Student: The target is PilZ, a pilus assembly protein from Pseudomonas, or possibly one domain of it. Its site is a patch of strands and loops, and the binder is an antibody Fv.

Target sequence: MSATSVNSPAQLDYGLDTPTGRITRSAECRIGLEQVENDPFCFAIRVPAPLPEDLEQARTLVLRVEGRRLQGTVRHSERLEDDSLRLVVEPD

Starting design: VH: QVQLVQSGAEVKKPGSSVKVSCKASGGTFSDFIFHWVRQAPGQGLEYLGYIFLFFDSDNYNEKFKGRVTITADKSTSTAYMELSSLRSEDTAVYYCARHKAPPLAHVLDYWGQGTMVTVSS VL: DVVMTQSPLSLPVTLGQPASISCRSSQSLVGSSGKSNLYWFQQRPGQSPRRLIYKASNRDSGVPDRFSGSGSGTDFTLKISRVEAEDVGVYYCMQRTQGPITFGQGTKLEIK

Co-folded model of the target and the binder:
């Protein structure tokens, strides 16, 4: 785990399931990019609290950060002790 | 277009080290993940490890951990693989290959031409 | 480590006839998106490997449509509908998961 992460401004577009269907939300926030230990095919982001609405329920993610666009399926997310959220994303 | 050009063949004695280079052209070098794979004569493909330039991180197949070092020089757009304590069973063609990022899902889509390393006394 | 098992290991085929190569993994290769992280490579004599198929069934650019991949989970197949002389070589399946990349043993395709 743990490549060096940088706290960077980002735009998140994330999809989640609701009882009435799939919806997409957007948020602007600062994030840290992190590698996934022993898995060069995934990436992780750390999002500090307060979290964008419903981000813990995200199933898909489009991330724009540092002039790059990353897109994938959320493998899992974890709320950390400092109330930040770490999302592990498998790219499309 | 995208090219990976590797250093030339090497003949080495047991117990020595070899460092193979892989120069990349096309695309942004720092966005790449470089993988190293080898193939002993008449045998199949065997994975060695990678370097992920965006995170400045590397990882190695447990089989080779302790003998292999993968590095890169961004100023020359060149990745390197060094294998130490060479044995005769390390005789193989060594390939570099890469992801094209983004998206990171397209693994090993470009390969170098291979570098023959022969270990003999 | 995920073990990849190919069959057959040697595949003599008459020109113009179909060929089929099987690959089985010791663990499911289904990723979070529902696609399988399984890849097929061709290595012609004296050349570097070339990717043919990504994510089990998607043909790479420039790969003839006589090549097709199928399967999901643990069982995968590469088919060549009509073998041509240029198809001679060794074919490998490859997986990626959280562990190290692993390859099948290879299937050597020859014209008989």
């Amino acid at each position: 785990m743990s490549a060096t992460s940088v706290n960077s401004p980002a735009q998140l577009d994330y999809g989640l399931d609701t009882p009435t269907g799939r919806i997409t939300r957007s948020a602007e926030c600062r994030i840290g990019l992190e590698q996934v230990e022993n898995d060069p095919f995934c990436f992780a982001i750390r999002v500090p609290a307060p979290l964008p609405e419903d981000l813990e329920q995200a199933r898909t993610l489009v991330l724009r950060v540092e002039g790059r666009r990353l897109q994938g399926t959320v493998r899992h997310s974890e709320r950390l002790e400092d109330d930040s959220l770490r999302l592990v994303v498998e790219p499309d | 277009q995208v090219q990976l050009v590797q250093s030339g063949a090497e003949v080495k004695k047991p117990g020595s080290s070899v460092k193979v280079s892989c120069k990349a052209s096309g695309g942004t070098f720092s966005d790449f993940i470089f993988h190293w794979v080898r193939q002993a004569p008449g045998q199949g493909l065997e994975y060695l490890g990678y370097i992920f330039l965006f995170f400045d991180s590397d990882n190695y197949n447990e089989k080779f951990k302790g003998r292999v070092t993968i590095t890169a020089d961004k100023s020359t757009s060149t990745a390197y693989m060094e294998l130490s304590s060479l044995r005769s069973e390390d005789t193989a063609v060594y390939y570099c290959a890469r992801h094209k990022a983004p998206p990171l899902a397209h693994v090993l889509d470009y390969w170098g031409q291979g570098t023959m390393v022969t270990v003999s006394s | 480590d995920v073990v990849m098992t190919q069959s057959p290991l040697s595949l003599p085929v008459t020109l113009g006839q179909p060929a089929s190569i099987s690959c089985r993994s010791s663990q499911s290769l289904v990723g979070s998106s529902g696609k399988s992280n399984l890849y097929w490579f061709q290595q012609r004599p004296g050349q570097s490997p070339r990717r043919l198929i990504y994510k089990a069934s998607n043909r790479d650019s420039g790969v003839p449509d006589r090549f097709s991949g199928s399967g999901s989970g643990t069982d995968f197949t590469l088919k060549i509908s009509r073998v041509e002389a240029e198809d001679v070589g060794v074919y490998y399946c490859m997986q990626r998961t959280q562990g190290p990349i692993t390859f099948g043993q290879g299937t050597k395709l020859e014209i008989k």

How do they meet?

Tutor: Every structure and outcome here is computed, reflecting a model's judgment of the interface rather than a measurement. Numbering runs sequentially along each chain, with binder residues marked VH or VL. PilZ's loop residues P40 and F41 sit against VH Y50, H35, H99 and V107 and VL R96 and I101. Its strands offer L33, R68 and L70 to VH, and T73, R75 and E90 to VL.

Student: VH H99, in CDR-H3, rests against the target's F41. What does H99A do?

Tutor: Predicted affinity is essentially unchanged, so the starting design stays. Alanine makes no steady contact, and the other residues around F41 probably suffice.

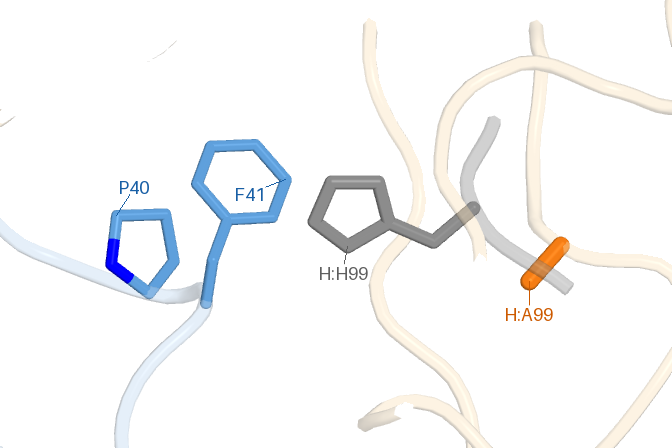
VH H99A is shown by target P40 and F41, with the old side chain gray, the new one orange and target residues blue. Throughout, dashed lines are the polar contacts of just the one model drawn; only those that persist from model to model count as bonds in the text.

Student: In the same loop, VH P102 touches target L70. What about P102Y?

Tutor: It is predicted to bind better and becomes the best design so far. Tyrosine keeps L70 and adds target R68, likely because its ring can span both the leucine and the arginine's long side chain.

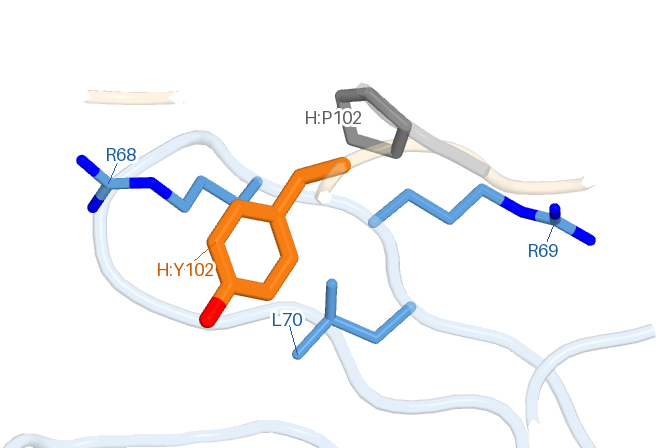
VH P102Y is shown with target R68, R69 and L70.

Student: VH F55, in CDR-H2, lies against target S2, L33, E34 and Q35. How does F55S fare?

Tutor: The modelled interface deteriorates sharply, and phenylalanine stays. The model cannot place this variant reliably, so its contacts are unknown. Presumably a small polar serine cannot cover the surface the ring does.

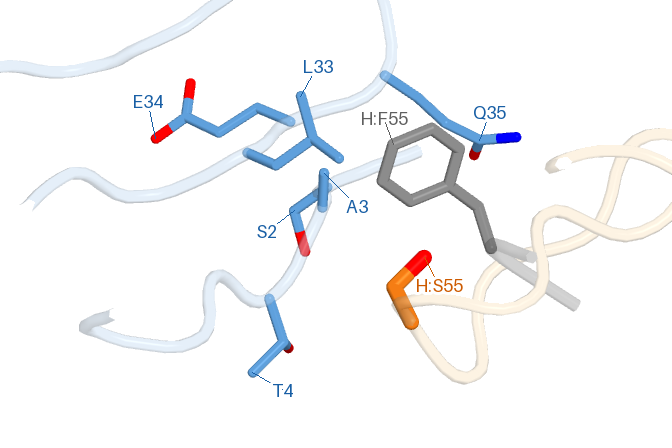
VH F55S is shown with target S2, L33, E34 and Q35.

Student: VL S32, in CDR-L1, touches target T73, R75 and E90, hydrogen bonding to E90 through backbone and side chain. VL G99, in CDR-L3, has no steady partner. And S32A+G99V?

Tutor: Predicted affinity increases greatly, and both mutations carry forward. Alanine loses only the side-chain hydrogen bond, while valine reaches target P40. Covering that nonpolar ring plausibly helps, but this variant cannot separate the two mutations.

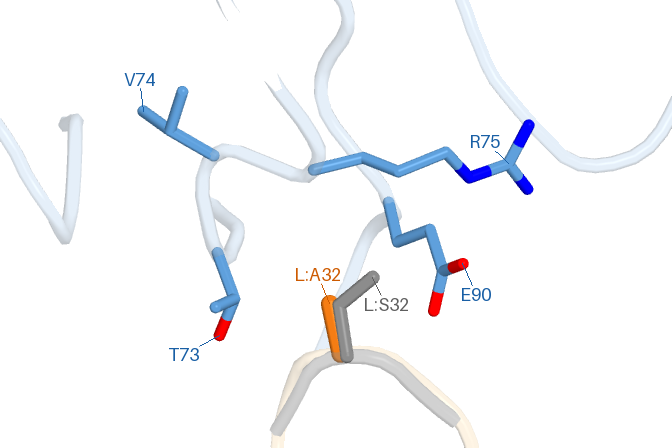
VL S32A is shown with target T73, R75 and E90.

Student: VH Y50, in CDR-H2, also leans on target P40. What happens with Y50K?

Tutor: It is far less likely to bind, by the model, and is dropped. No trustworthy arrangement emerges. Aromatic rings stack well on proline, so a flexible, charged lysine is probably a poor substitute.

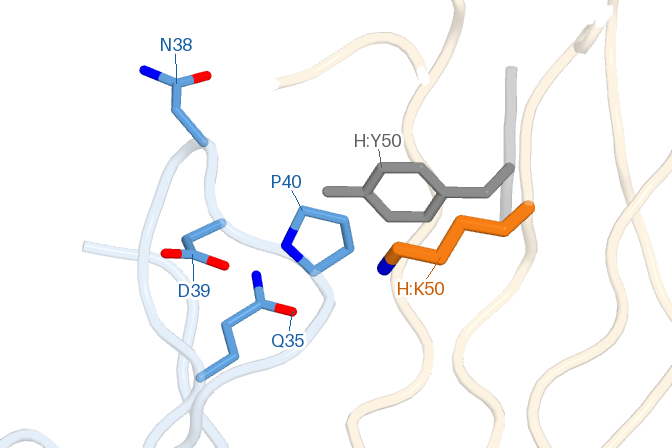
VH Y50K is shown with target Q35, N38, D39 and P40.

Student: VH F55 now covers target L33, E34 and Q35, and VL R96, in CDR-L3, meets target F41. What of VH F55M + VL R96F?

Tutor: That pair is predicted to bind much worse, so neither is kept. Both new residues retain those partners, and methionine adds target T4, but the binder shifts. VH Y102 trades target R68 for F43 and P91, VH F52 leaves P40, and VH V107 leaves F41. Either mutation could be disturbing the fit.

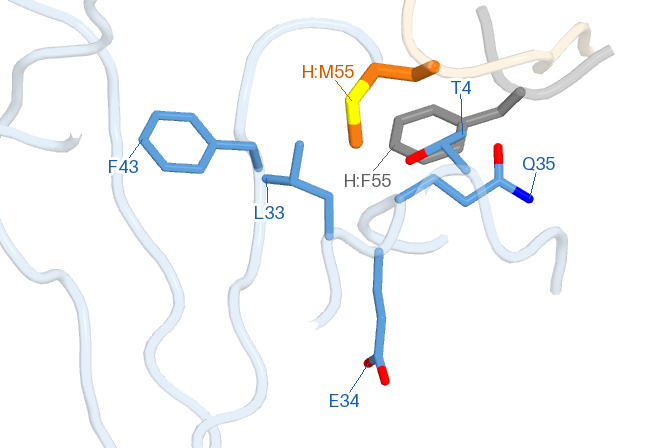
VH F55M is shown with target T4, L33, E34, Q35 and F43.

Student: VH A101, in CDR-H3, has no consistent contact. What does A101F bring?

Tutor: The modelled interface improves, making this the best design so far. The ring settles against target L70, while VH F55 gains target F43 and VH L104 gains target D92. The larger side chain seems to fill hydrophobic space that alanine leaves open.

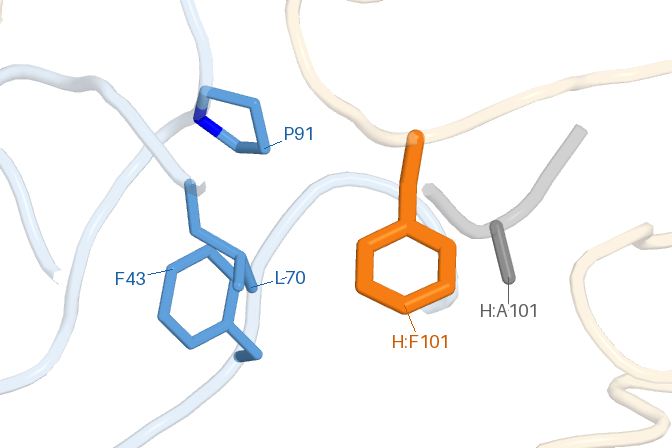
VH A101F is shown with target F43, L70 and P91.

Student: Nearby, VH P103 only grazes target R69 and Q71. And P103S?

Tutor: The prediction is about level, so this variant is set aside. Serine brushes target P91 and D92, and VH L104 gains E90, P91 and a backbone hydrogen bond with D92. However, VH H35, F54 and F55 lose target F41, R68 and F43 respectively, so gains and losses may cancel.

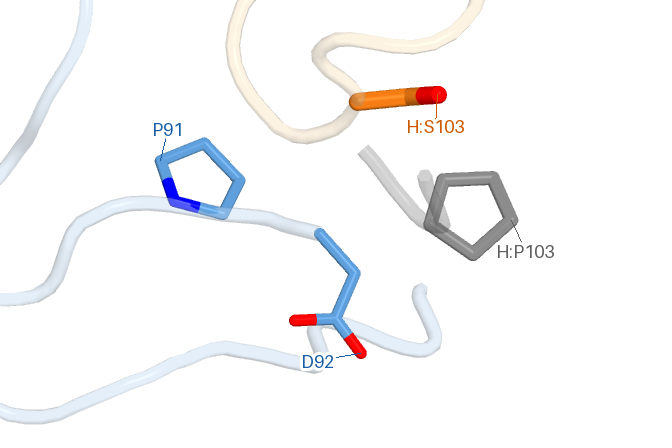
VH P103S is shown with target P91 and D92, the old binder overlaid on the new pose.

Student: VH D31, in CDR-H1, forms a salt bridge with target R68. How about D31E?

Tutor: Predicted affinity holds steady, and aspartate stays. The longer glutamate keeps the charge but loses the bridge, while VH N59 picks up target N38. That suggests the bridge is not essential.

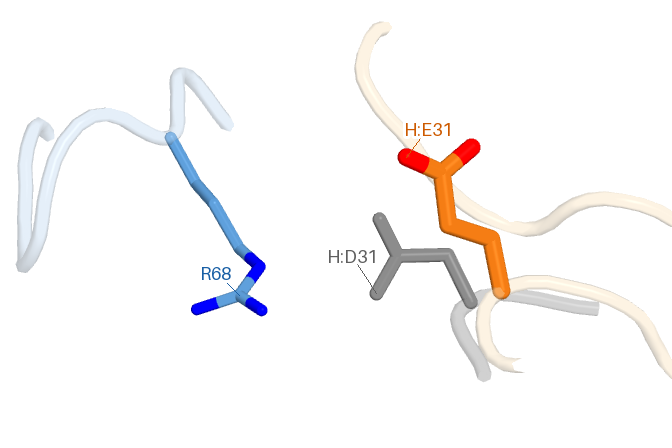
VH D31E is shown with target R68.

Student: VL R96 still touches target F41. What does R96Y do?

Tutor: Predicted affinity decreases, so it is not adopted. Tyrosine touches F41, but VH H35 and H99 both lose it. A rigid ring here may crowd the pocket, which would also fit the variant containing VL R96F.

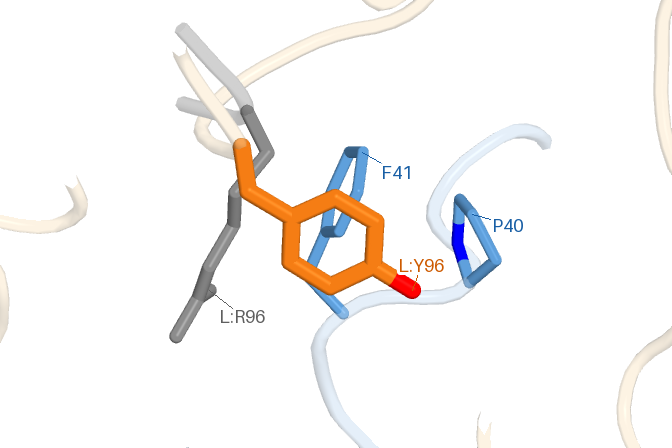
VL R96Y is shown with target P40 and F41.

Student: What about VH P103S + VL R96A, replacing the proline that skims target R69 and Q71 and the arginine on target F41?

Tutor: This variant is more likely to bind, by the model, and both mutations carry forward. Serine lies lightly by target P91 and D92, alanine still meets F41, and VH L104 gains F41, E90 and P91. VH H35, F55 and F101 lose target F41, F43 and L70 respectively. Since P103S alone is neutral, R96A appears to matter, by itself or with the serine, perhaps by making room for L104.

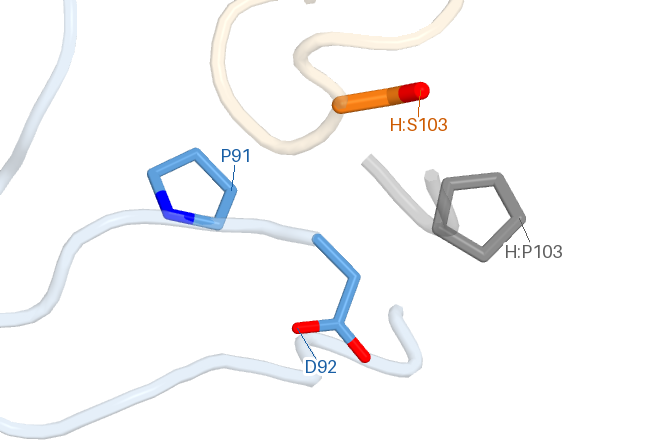
VH P103S is shown near target P91 and D92, with the old binder superimposed on the new pose.

Student: VL G31, in CDR-L1, is just within reach of target E90. And G31N?

Tutor: It is predicted to bind about as well, so glycine remains. Asparagine makes fuller contact with E90, but pairing polar groups may hardly repay the cost of displacing their water.

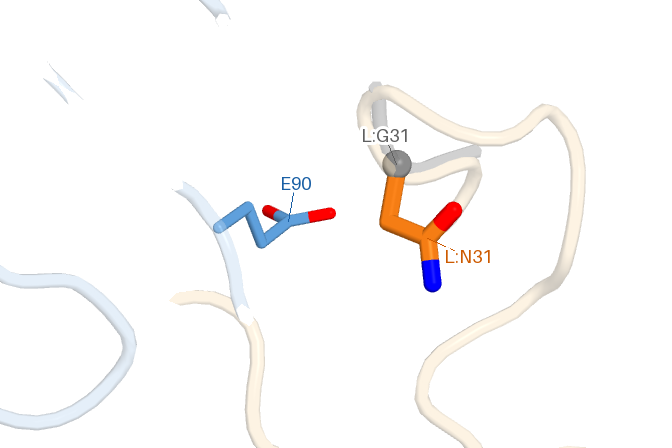
VL G31N is shown with target E90.

Student: VH F52, in CDR-H2, sits against target P40. What follows from F52Q?

Tutor: The modelled interface is no better or worse, and phenylalanine stays. Glutamine scarcely reaches P40, but VH F55 regains target F43 and VH F101 regains target L70, which may compensate.

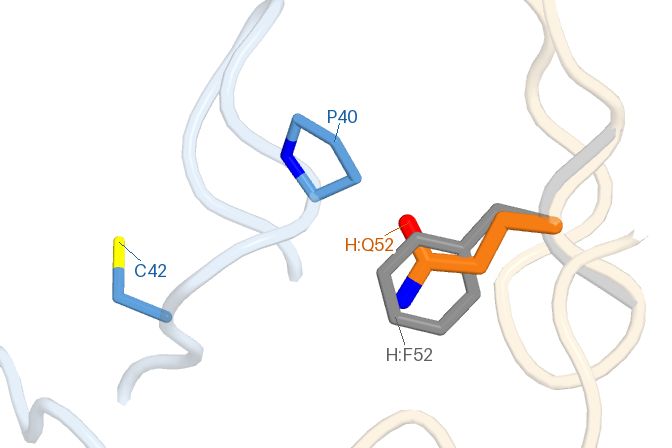
VH F52Q is shown with target P40 and C42.

Student: Back at VH F55, over target L33, E34 and Q35, how does F55W fare?

Tutor: Predicted affinity hardly moves, so it is not kept. Tryptophan holds those contacts and adds target A3, while VL K55 meets target D92. Alongside the serine and methionine variants, this suggests an aromatic ring suits the patch, with no reward for extra size.

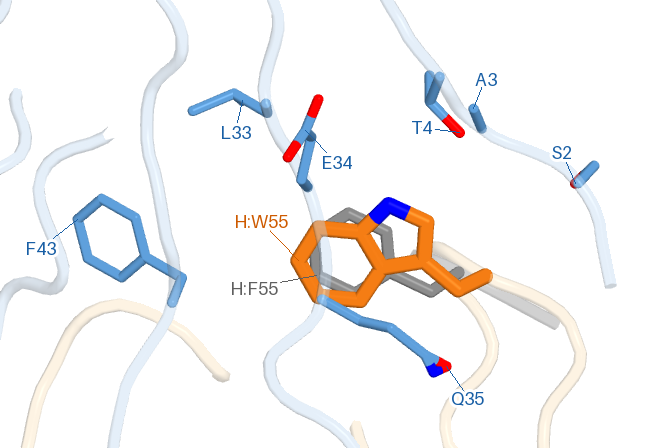
VH F55W is shown with target A3, L33, E34 and Q35.

Student: VH L104 touches target F41, E90 and P91 and shares a backbone hydrogen bond with D92. VL A32 touches target T73 and E90, its backbone bonding to E90. What about VH L104S + VL A32S?

Tutor: It is about as likely to bind, by the model, and the best design so far stands. Both backbone bonds survive. VH S104 gives up leucine's packing for contact and another hydrogen bond with D92, while VL S32 keeps T73 and adds a hydrogen bond to E90. Polar gains may offset the nonpolar loss.

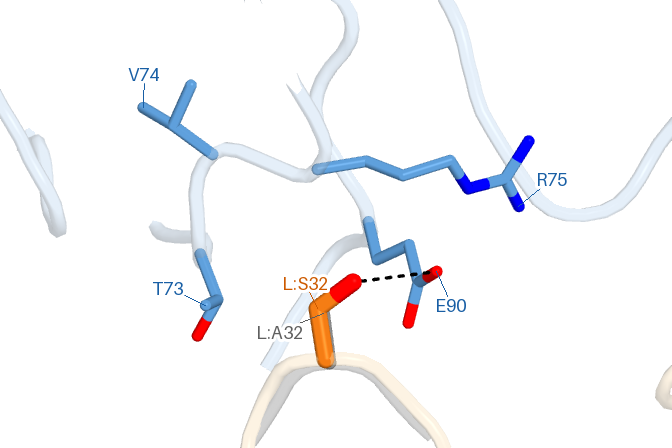
VL A32S is shown with target T73, R75 and E90.

Student: VH H99 now contacts target P40 and F41, and VL V99 contacts P40. What does VH H99N + VL V99G do?

Tutor: The modelled interface deteriorates, so both are discarded. Asparagine has no stable contact and glycine only brushes F41, though VH D31 gains packing against target R68. Uncovering P40 is a likely cause. The neutral VH H99A result points toward the lost valine, but it comes from a different background.

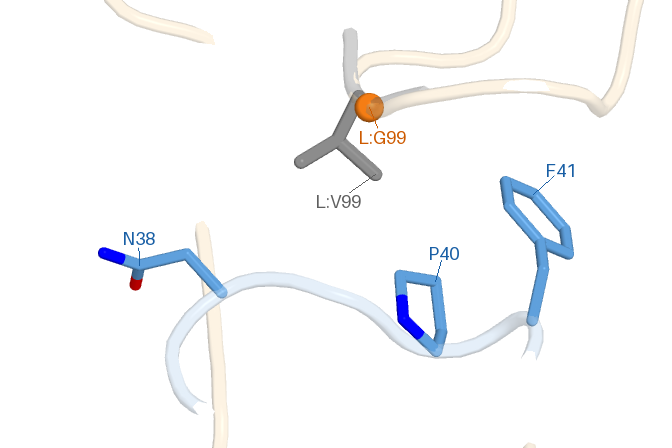
VL V99G is shown with target N38, P40 and F41.

Student: VH A105, in CDR-H3, makes glancing contact with target D92. And A105L?

Tutor: Predicted binding is much the same, and alanine stays. Leucine rests against D92, but a hydrophobic side chain probably gains little beside a charged one.

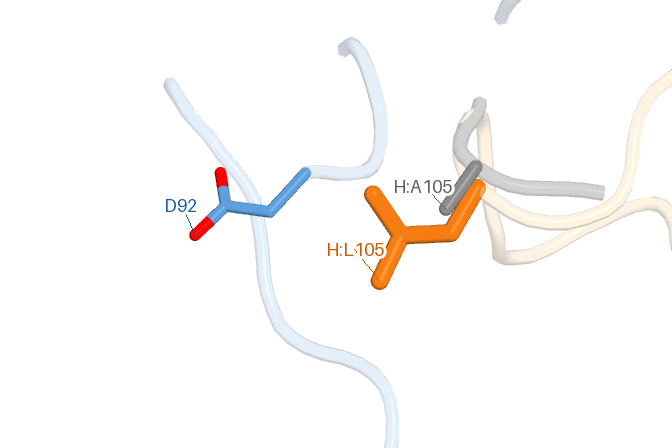
VH A105L is shown with target D92.

Student: Which design comes out best overall?

Tutor: The one with VH A101F+P102Y+P103S and VL S32A+R96A+G99V. It is predicted to bind far better than the start, and its interface is modelled with confidence.

Its sequence: VH: QVQLVQSGAEVKKPGSSVKVSCKASGGTFSDFIFHWVRQAPGQGLEYLGYIFLFFDSDNYNEKFKGRVTITADKSTSTAYMELSSLRSEDTAVYYCARHKFYSLAHVLDYWGQGTMVTVSS VL: DVVMTQSPLSLPVTLGQPASISCRSSQSLVGASGKSNLYWFQQRPGQSPRRLIYKASNRDSGVPDRFSGSGSGTDFTLKISRVEAEDVGVYYCMQATQVPITFGQGTKLEIK

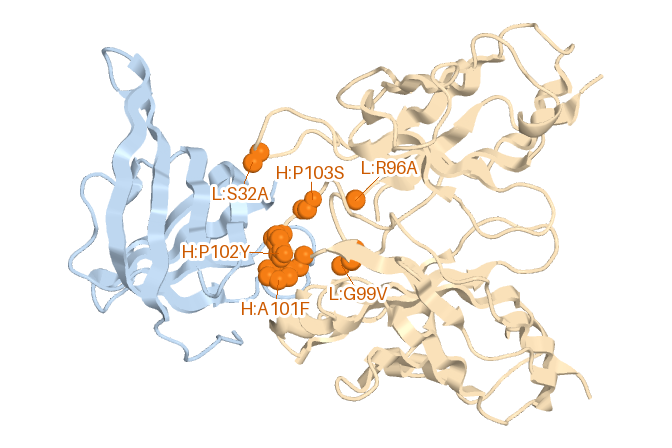
The whole final complex is shown with the target pale blue, the binder pale orange and side chains that differ from the start as orange spheres.

Student: So what does this target want from a binder?

Tutor: The predictions favor a snug, largely nonpolar enclosure for its P40 and F41. That means an aromatic VH Y50 and a compact hydrophobic VL V99 on the proline, with a small VL A96 joining VL I101 and VH L104 around the phenylalanine. They also favor aromatics at VH 55, over target L33 to Q35, and at VH 101 and 102, by target F43, R68 and L70. At the target's acidic E90 and D92, backbone hydrogen bonds from VL 32 and VH 104 persist, and extra side-chain contact brings no clear gain. The predictions argue against lysine at VH 50, serine at VH 55, an aromatic at VL 96, and shrinking VH 99 and VL 99 together.